The target, a hydrogenase from Clostridia, had the sequence: MKTEKIKIIGCGNPLASDDGVGAYIIGELKKLKLPRNVEAVEAGNNPLSLLDLIQNTKKVIIVDAVKGHGPPGKVYRLKPRELEKCEKSISLHRLEIKQILEMAKKLFPDRTPEEIIIIGVEAKDLTPFKMKLSEPVKKAVPQIIEAVLKEITS

The starting design, a 69-residue minibinder, had the sequence: PRLLSKEEREELREEFKRELEEKLKRKGLEHDPKARKNMEKVLDVFAEMMKHLDKENARQLMRILVKLA

Folding the sequences together gives this model.
């Protein structure tokens, strides 16, 4: 039973334009009837919360804005090791998602999920203090939701 | 926010060690070799991660690790 839990985790800063896409997707998913073993939560704009949130899960699906050198609004399905190919976040004084996931596996291997997938969306606008998604990211929302729901049933 | 000095990292490491030892005492594991080995592993990872963190984030990491340990 504990090994069946799936968490969908939205990362990023909801006050920084497209960096708020994770929070936006979590809000949309909560309007749906998710399976009983699936929980949707926000990690907020500091990914250290991931260390706690991923404990005792079978699978984790992270939704986050990325700079992956593709067109704005492109949806990616990434494993944690593929995050190296994306540009880092704008803050250099905090750990990145990849580092947090590696620390979790090193320190708590028996409680860390065996499967972690990142559903990334190519950001266009990261303007601070703007609570609006750019048009290409907004248009990608149905595709992001579809990608997330597909991971739940895999 | 700025990265921690070596002195600040040493102070936080000692603070973290005291908190972990207190947690082991409450669990009755103060002298359990496996628990103490795990505690040292957590301390070493924290010390390495602090090299990349400001004070606020280092303290947040410490609180999460105390909870999870």
């Amino acid at each position: 039973m504990k090994t069946e839990k799936i968490k969908i985790i939205g990362c990023g800063n909801p006050l920084a334009s497209d960096d708020g896409v994770g929070a936006y997707i979590i809000g949309e998913l909560k309007k749906l009837k998710l399976p009983r073993n699936v929980e949707a939560v926000e990690a907020g704009n500091n990914p250290l919360s991931l260390l706690d949130l991923i404990q005792n899960t079978k699978k984790v699906i992270i939704v986050d804005a990325v700079k992956g050198h593709g067109p704005p609004g492109k949806v990616y399905r990434l494993k944690p090791r593929e995050l190296e190919k994306c540009e880092k976040s704008i803050s250099l004084h905090r750990l990145e998602i990849k580092q947090i996931l590696e620390m979790a596996k090193k320190l708590f291997p028996d409680r860390t999920p065996e499967e972690i997938i990142i559903i990334g969306v190519e950001a266009k606008d990261l303007t601070p203090f703007k609570m609006k998604l750019s048009e290409p990211v907004k248009k990608a929302v149905p595709q992001i939701i579809e990608a997330v729901l597909k991971e739940i049933t895999s | 926010p700025r990265l921690l000095s070596k002195e600040e990292r040493e102070e936080l490491r000692e603070e973290f060690k005291r908190e972990l030892e207190e947690k082991l005492k409450r669990k009755g594991l103060e002298h359990d070799p496996k628990a103490r080995k795990n505690m040292e592993k957590v301390l070493d990872v924290f010390a390495e991660m602090m090299k990349h963190l400001d004070k606020e984030n280092a303290r947040q990491l410490m609180r999460i690790l105390v909870k999870l340990a």

The site was a hydrophobic patch formed by the target's Leu48, Leu51, Leu95, Met103, Leu107 and Phe108, bordered by polar residues including Asn46, Asp52, His93, Arg94, Lys106 and Arg111. The binder covered it mainly with its second and third helices and the loop between them. All structures and effects on binding described here were computed, not measured, and reflect a prediction model's assessment of the interface. Each mutant was made from, and compared with, the best binder so far, termed the working design.

## Mutant 1: V45M

Val45, in the binder's second helix, rested against the target's Met103, Lys106 and Leu107. With V45M, the binder was predicted to bind more weakly, and the starting design was retained. Methionine reached the same residues, so the contacts did not explain the decline, although a long, flexible chain may fit this space less well than compact valine.

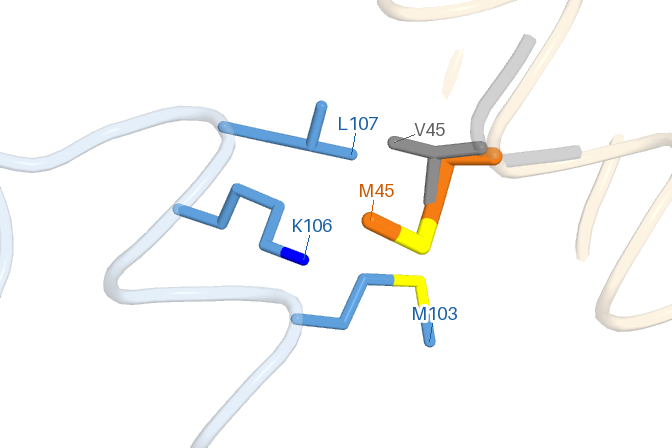
V45M beside target Met103, Lys106 and Leu107, with the old side chain in gray, the new one in orange and target residues in blue. In every panel, a dashed line is a polar contact in that particular model; some don't hold up in repeat predictions, and the text doesn't count them.

## Mutant 2: L3I and N57L

L3I altered a loop leucine that touched target His93, while N57L replaced a third-helix asparagine that contacted target Leu48 and hydrogen-bonded to Asn46 and the His93 backbone. The pair was predicted to be damaging and was dropped. Ile3 made no lasting contact, Leu57 only grazed target Asn46 and Leu48, and the binder's Leu53, Asp54 and Gln60 lost contacts too. Leucine's inability to form side-chain hydrogen bonds may have contributed, but neither mutation was tested alone.

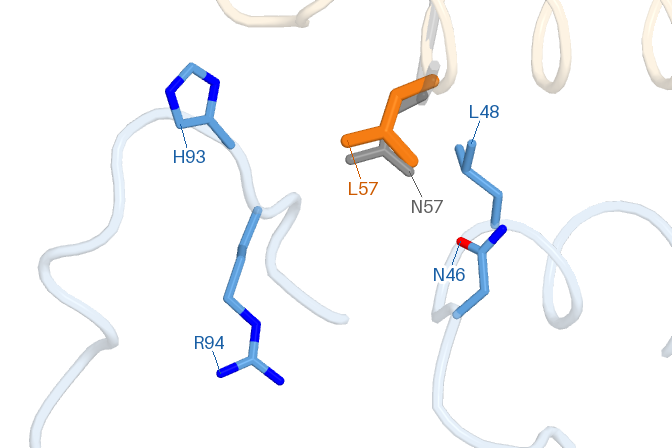
N57L among target Asn46, Leu48, His93 and Arg94.

## Mutant 3: V45F

V45F put an aromatic ring in place of the valine lying against target Met103, Lys106 and Leu107. Predicted binding was far weaker, and valine stayed. The binder could not be placed reliably on the target, perhaps because the ring was too bulky for a closely packed position.

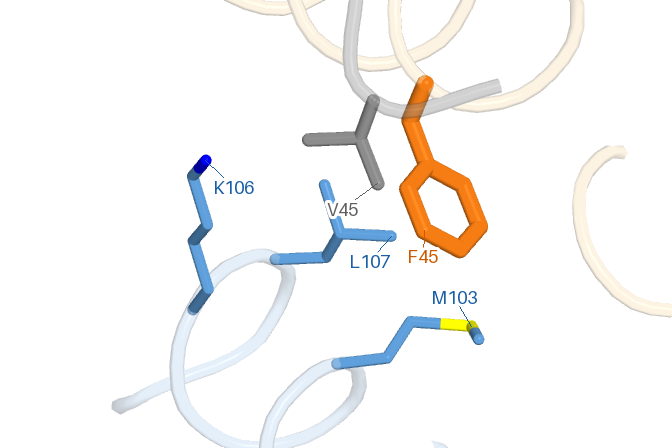
V45F with target Met103, Lys106 and Leu107.

## Mutant 4: H52Q and M62A

H52Q changed a second-helix histidine that only brushed target His93, Arg94 and Leu95, and M62A shortened a third-helix methionine with no stable target contact. This mutant was predicted to bind more tightly and became the working design. Gln52 lay against target Leu95 and hydrogen-bonded to Gln99, while Ala62 remained unengaged. Glutamine's flexible amide may have reached a partner that histidine could not, though a contribution from M62A could not be excluded.

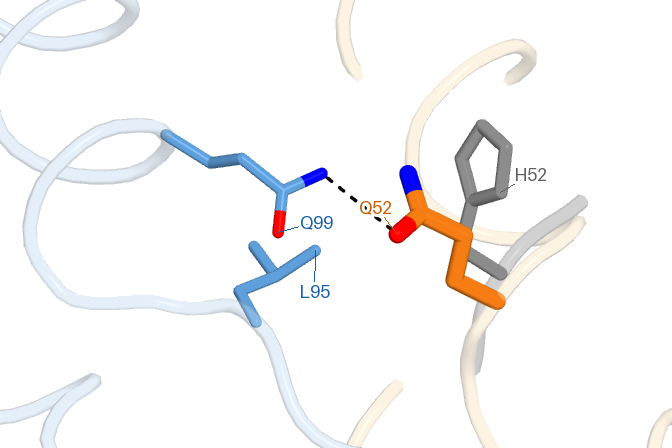
H52Q beside target Leu95 and Gln99.

## Mutant 5: K41Y and L53W

The binder's Lys41, in the second helix, touched target Lys106 and Leu107 and hydrogen-bonded to the Lys106 backbone; its Leu53, in the following loop, met target Arg94 and Leu95. Together, K41Y and L53W were predicted to be severely damaging, and neither was kept. No dependable binding arrangement emerged. Either large ring might have crowded the interface.

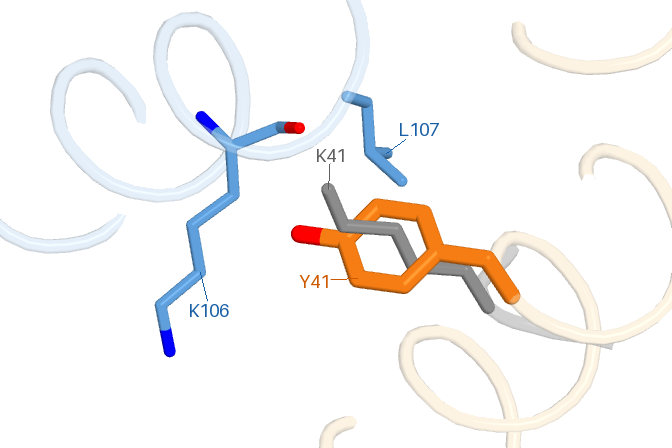
K41Y with target Lys106 and Leu107.

## Mutant 6: N38H

N38H replaced a second-helix asparagine that had no consistent contact with the target. The mutant was predicted to bind much more tightly and was carried forward. His38 hydrogen-bonded to the backbone of target Leu107 and leaned on Phe108, and the binder's Val42 now met Leu107 as well. Histidine probably suited this edge of the patch because its ring offers both a hydrogen-bonding group and a flat packing surface.

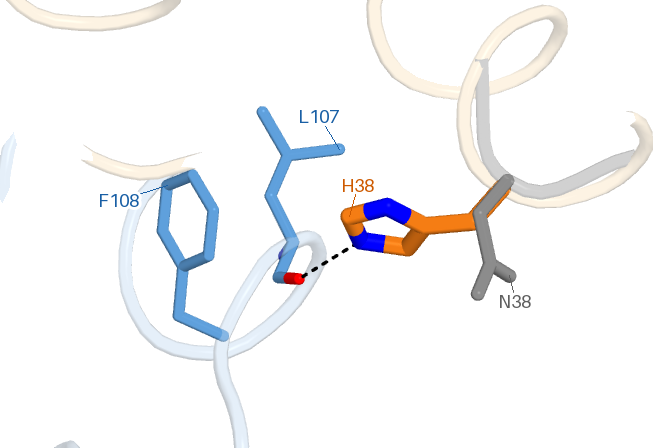
N38H next to target Leu107 and Phe108.

## Mutant 7: Q60R

In the binder's third helix, Gln60 hydrogen-bonded to target Asn46 and touched Leu48. Q60R was predicted to be tolerated, with no clear gain, so glutamine remained. Arg60 contacted both residues without the hydrogen bond, suggesting that the bond was dispensable or that packing compensated for it.

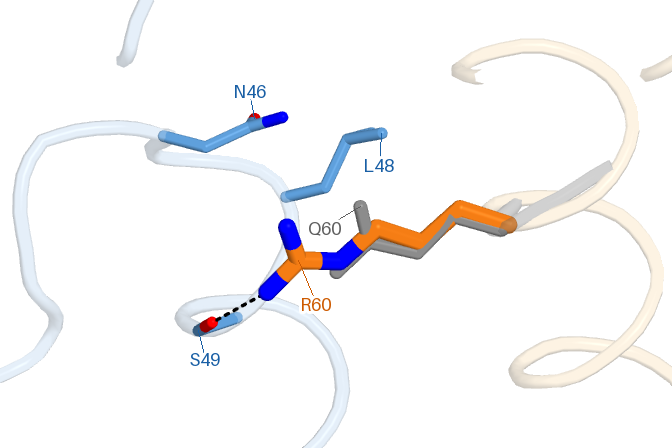
Q60R near target Asn46, Leu48 and Ser49.

## Mutant 8: F16L

F16L changed a first-helix phenylalanine that did not engage the target. Predicted binding was essentially unchanged, as was the working design. Leu16 made no lasting contact either, which probably accounted for the neutral result.

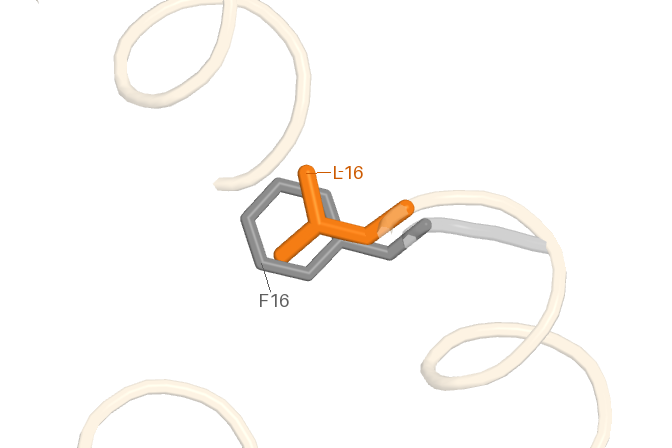
F16L, with no target residue near enough to be drawn.

## Mutant 9: D54M and A69G

D54M replaced a loop aspartate resting on target His93, and A69G changed the terminal alanine, which skimmed target Phe108 and Arg111. The mutant was predicted to bind far more weakly and was set aside. Both new residues kept the old contacts, and only the contact between binder Asn57 and target Leu48 disappeared. So small a change did not readily explain so large a decline.

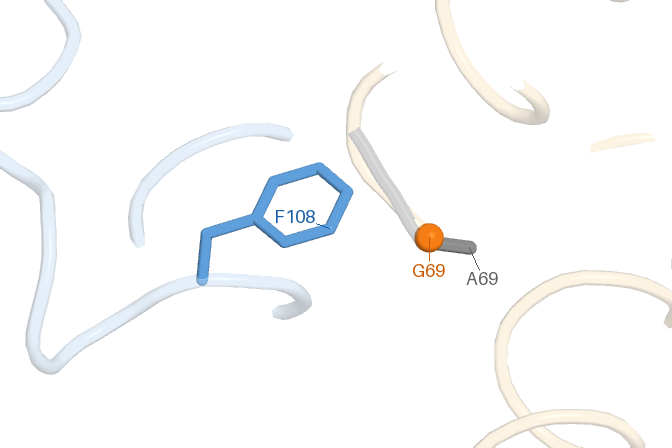
A69G beside target Phe108.

## Mutant 10: V42D and L53M

V42D introduced a charge where a second-helix valine met target Leu107, and L53M altered the loop leucine against target Arg94 and Leu95. The combination was predicted to be highly damaging and was discarded. Asp42 scarcely reached Leu107, while Met53 kept target Leu95 but exchanged Arg94 for Leu48. The binder's Leu3 and Gln52 lost packing, and its Asn57 lost the bond to target His93. A carboxylate facing leucine was a plausible cost, although a shifted loop could also have been responsible.

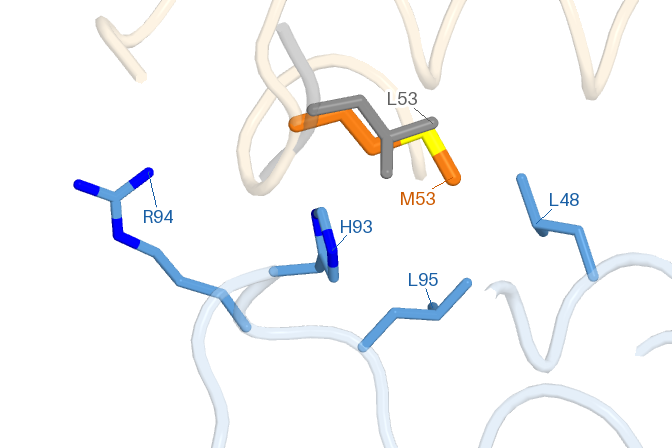
L53M among target Leu48, His93, Arg94 and Leu95.

## Mutant 11: N57I and L68Q

N57I and L68Q both fell in the third helix. Asn57 bonded to target Asn46 and His93 and touched Leu48; Leu68 contacted target Leu51, Gln55 and Phe108, with its backbone bonded to Arg111. Much weaker binding was predicted, and the working design stood. Ile57 merely rested on His93. Gln68 gained a hydrogen bond to target Asp52 but lost Leu51, and the binder's Gln52, Leu53 and Gln60 also lost packing. The new bond apparently could not offset the combined losses.

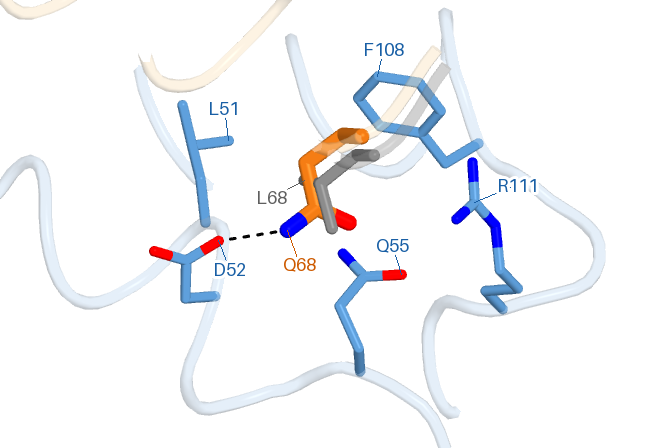
L68Q with target Leu51, Asp52, Gln55, Phe108 and Arg111.

## Mutant 12: L53H

L53H changed only the loop leucine that lay against target Arg94 and Leu95. It was predicted to be damaging and was not adopted. His53 made just a glancing contact with target Glu96, and the binder's Leu3, Lys41 and Met49 each lost an interaction. Leucine's nonpolar, branched shape probably helped seat the loop and, through it, more distant parts of the binder.

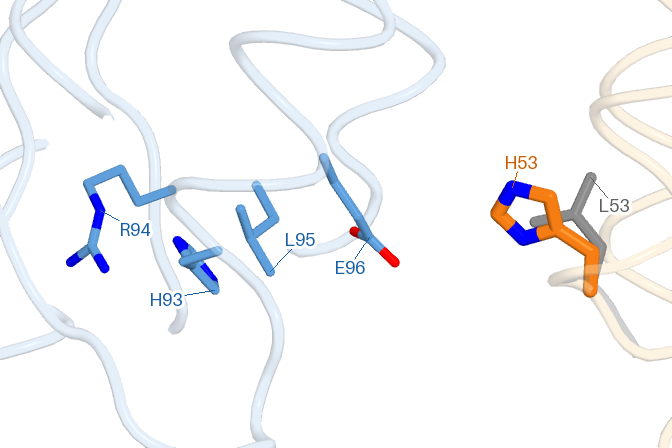
L53H near target His93, Arg94, Leu95 and Glu96.

## Mutant 13: V45L and L61E

V45L enlarged the valine facing target Met103, Lys106 and Leu107, while L61E replaced a third-helix leucine contacting target Leu48 and Met103. This mutant, predicted to bind far more weakly, was rejected. Its placement on the target was too uncertain to assign contacts. Burying glutamate in a hydrophobic patch would probably be costly, and extra bulk at position 45 may have added to the penalty.

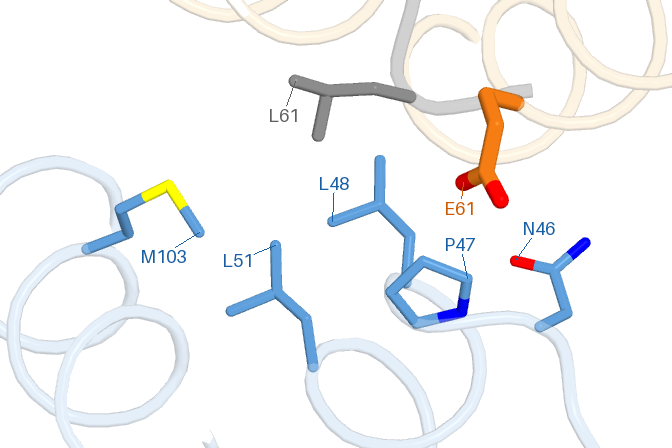
L61E among target Asn46, Pro47, Leu48, Leu51 and Met103.

## Mutant 14: P1S and M49A

The binder's Pro1 hardly reached target His93, whereas its Met49, in the second helix, contacted target Leu95 and Met103. P1S and M49A were together predicted to be advantageous, and both entered the working design. Ser1 hydrogen-bonded to His93, and Ala49 retained only Leu95. Binder Gln52 gained a bond to the target's Arg94 backbone, although binder Asn57 lost touch with target Leu48. The serine hydroxyl, a closer approach allowed by alanine, or both may have produced the gain.

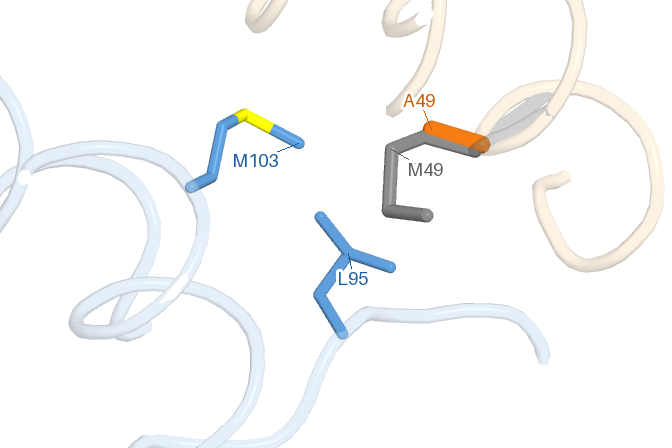
M49A beside target Leu95 and Met103.

## Mutant 15: K25R

K25R exchanged a first-helix lysine that had no regular partner on the target. The mutation was predicted to be neutral and was not carried forward. Arg25 likewise stayed out of the interface, where preserving the positive charge presumably changed little.

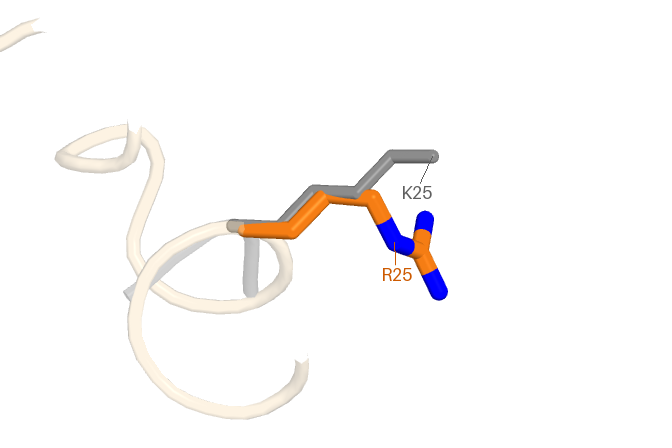
K25R, with no target residue close enough to be shown.

## Mutant 16: V42W and V45I

V42W and V45I enlarged two second-helix valines, the first touching target Leu107 and the second Met103, Lys106 and Leu107. The binder was predicted to bind more weakly, so both valines stayed. Trp42 contacted target Leu107 and Phe108 and bonded to the Leu107 backbone, but binder His38 lost its own hold on those residues. Binder Ile45 and Lys41 no longer packed against target Lys106. Tryptophan may simply have displaced histidine, though its effect could not be separated from that of V45I.

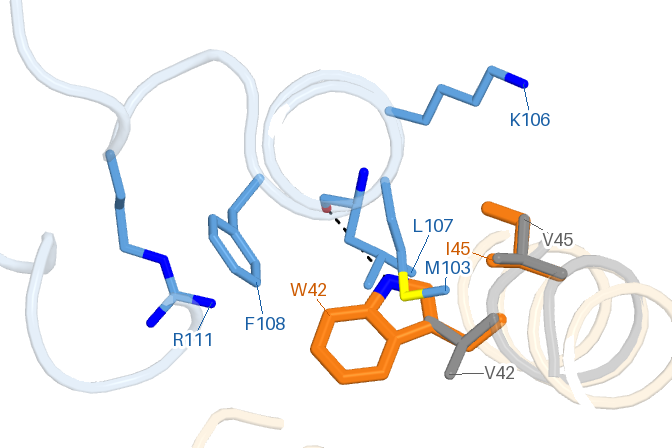
V45I and V42W with target Met103, Lys106, Leu107, Phe108 and Arg111.

## The final design and the target's preferences

The best design overall was mutant 14, with the sequence: SRLLSKEEREELREEFKRELEEKLKRKGLEHDPKARKHMEKVLDVFAEAMKQLDKENARQLARILVKLA

It carried P1S, N38H, M49A, H52Q and M62A, had a confidently modelled interface, and was predicted to bind much more tightly than the starting design.

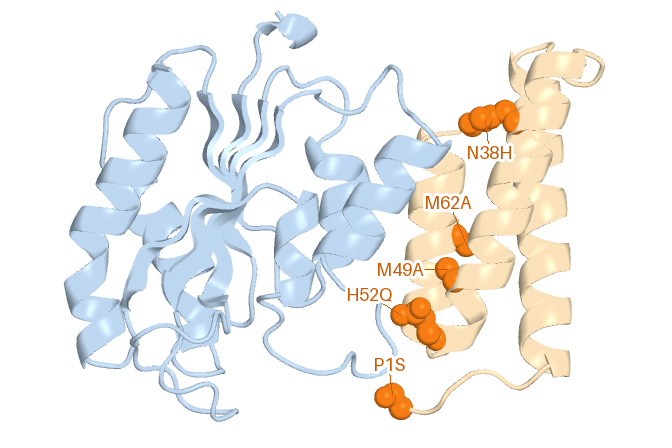
The final complex, with the target in pale blue, the binder in pale orange and side chains that differ from the start as orange spheres.

The predictions favored a core of modestly sized nonpolar side chains. The binder's Val42 and Val45 covered the region around target Leu107, its Ala49 and Leu53 met target Leu95, and its Leu61, Ile64, Leu65 and Leu68 spanned target Leu48, Leu51, Met103 and Phe108.

Around this core, they favored polar groups able to reach the target's backbone. Histidine at binder position 38 had the clearest support, coming from a single mutation. The binder's Lys41, Gln52 and Asn57 made similar bonds, while its Ser1 bonded to target His93 and its Lys67, never varied, formed a salt bridge with target Asp52.

The predictions disfavored side chains larger than valine at binder position 45 and histidine in place of Leu53. Paired mutations gave less certain warnings against acidic residues at 42 or 61, large rings at 41, 42 or 53, nonpolar residues at 57, glutamine at 68, and D54M with A69G. A new hydrogen bond appeared most useful when the existing packing was largely preserved.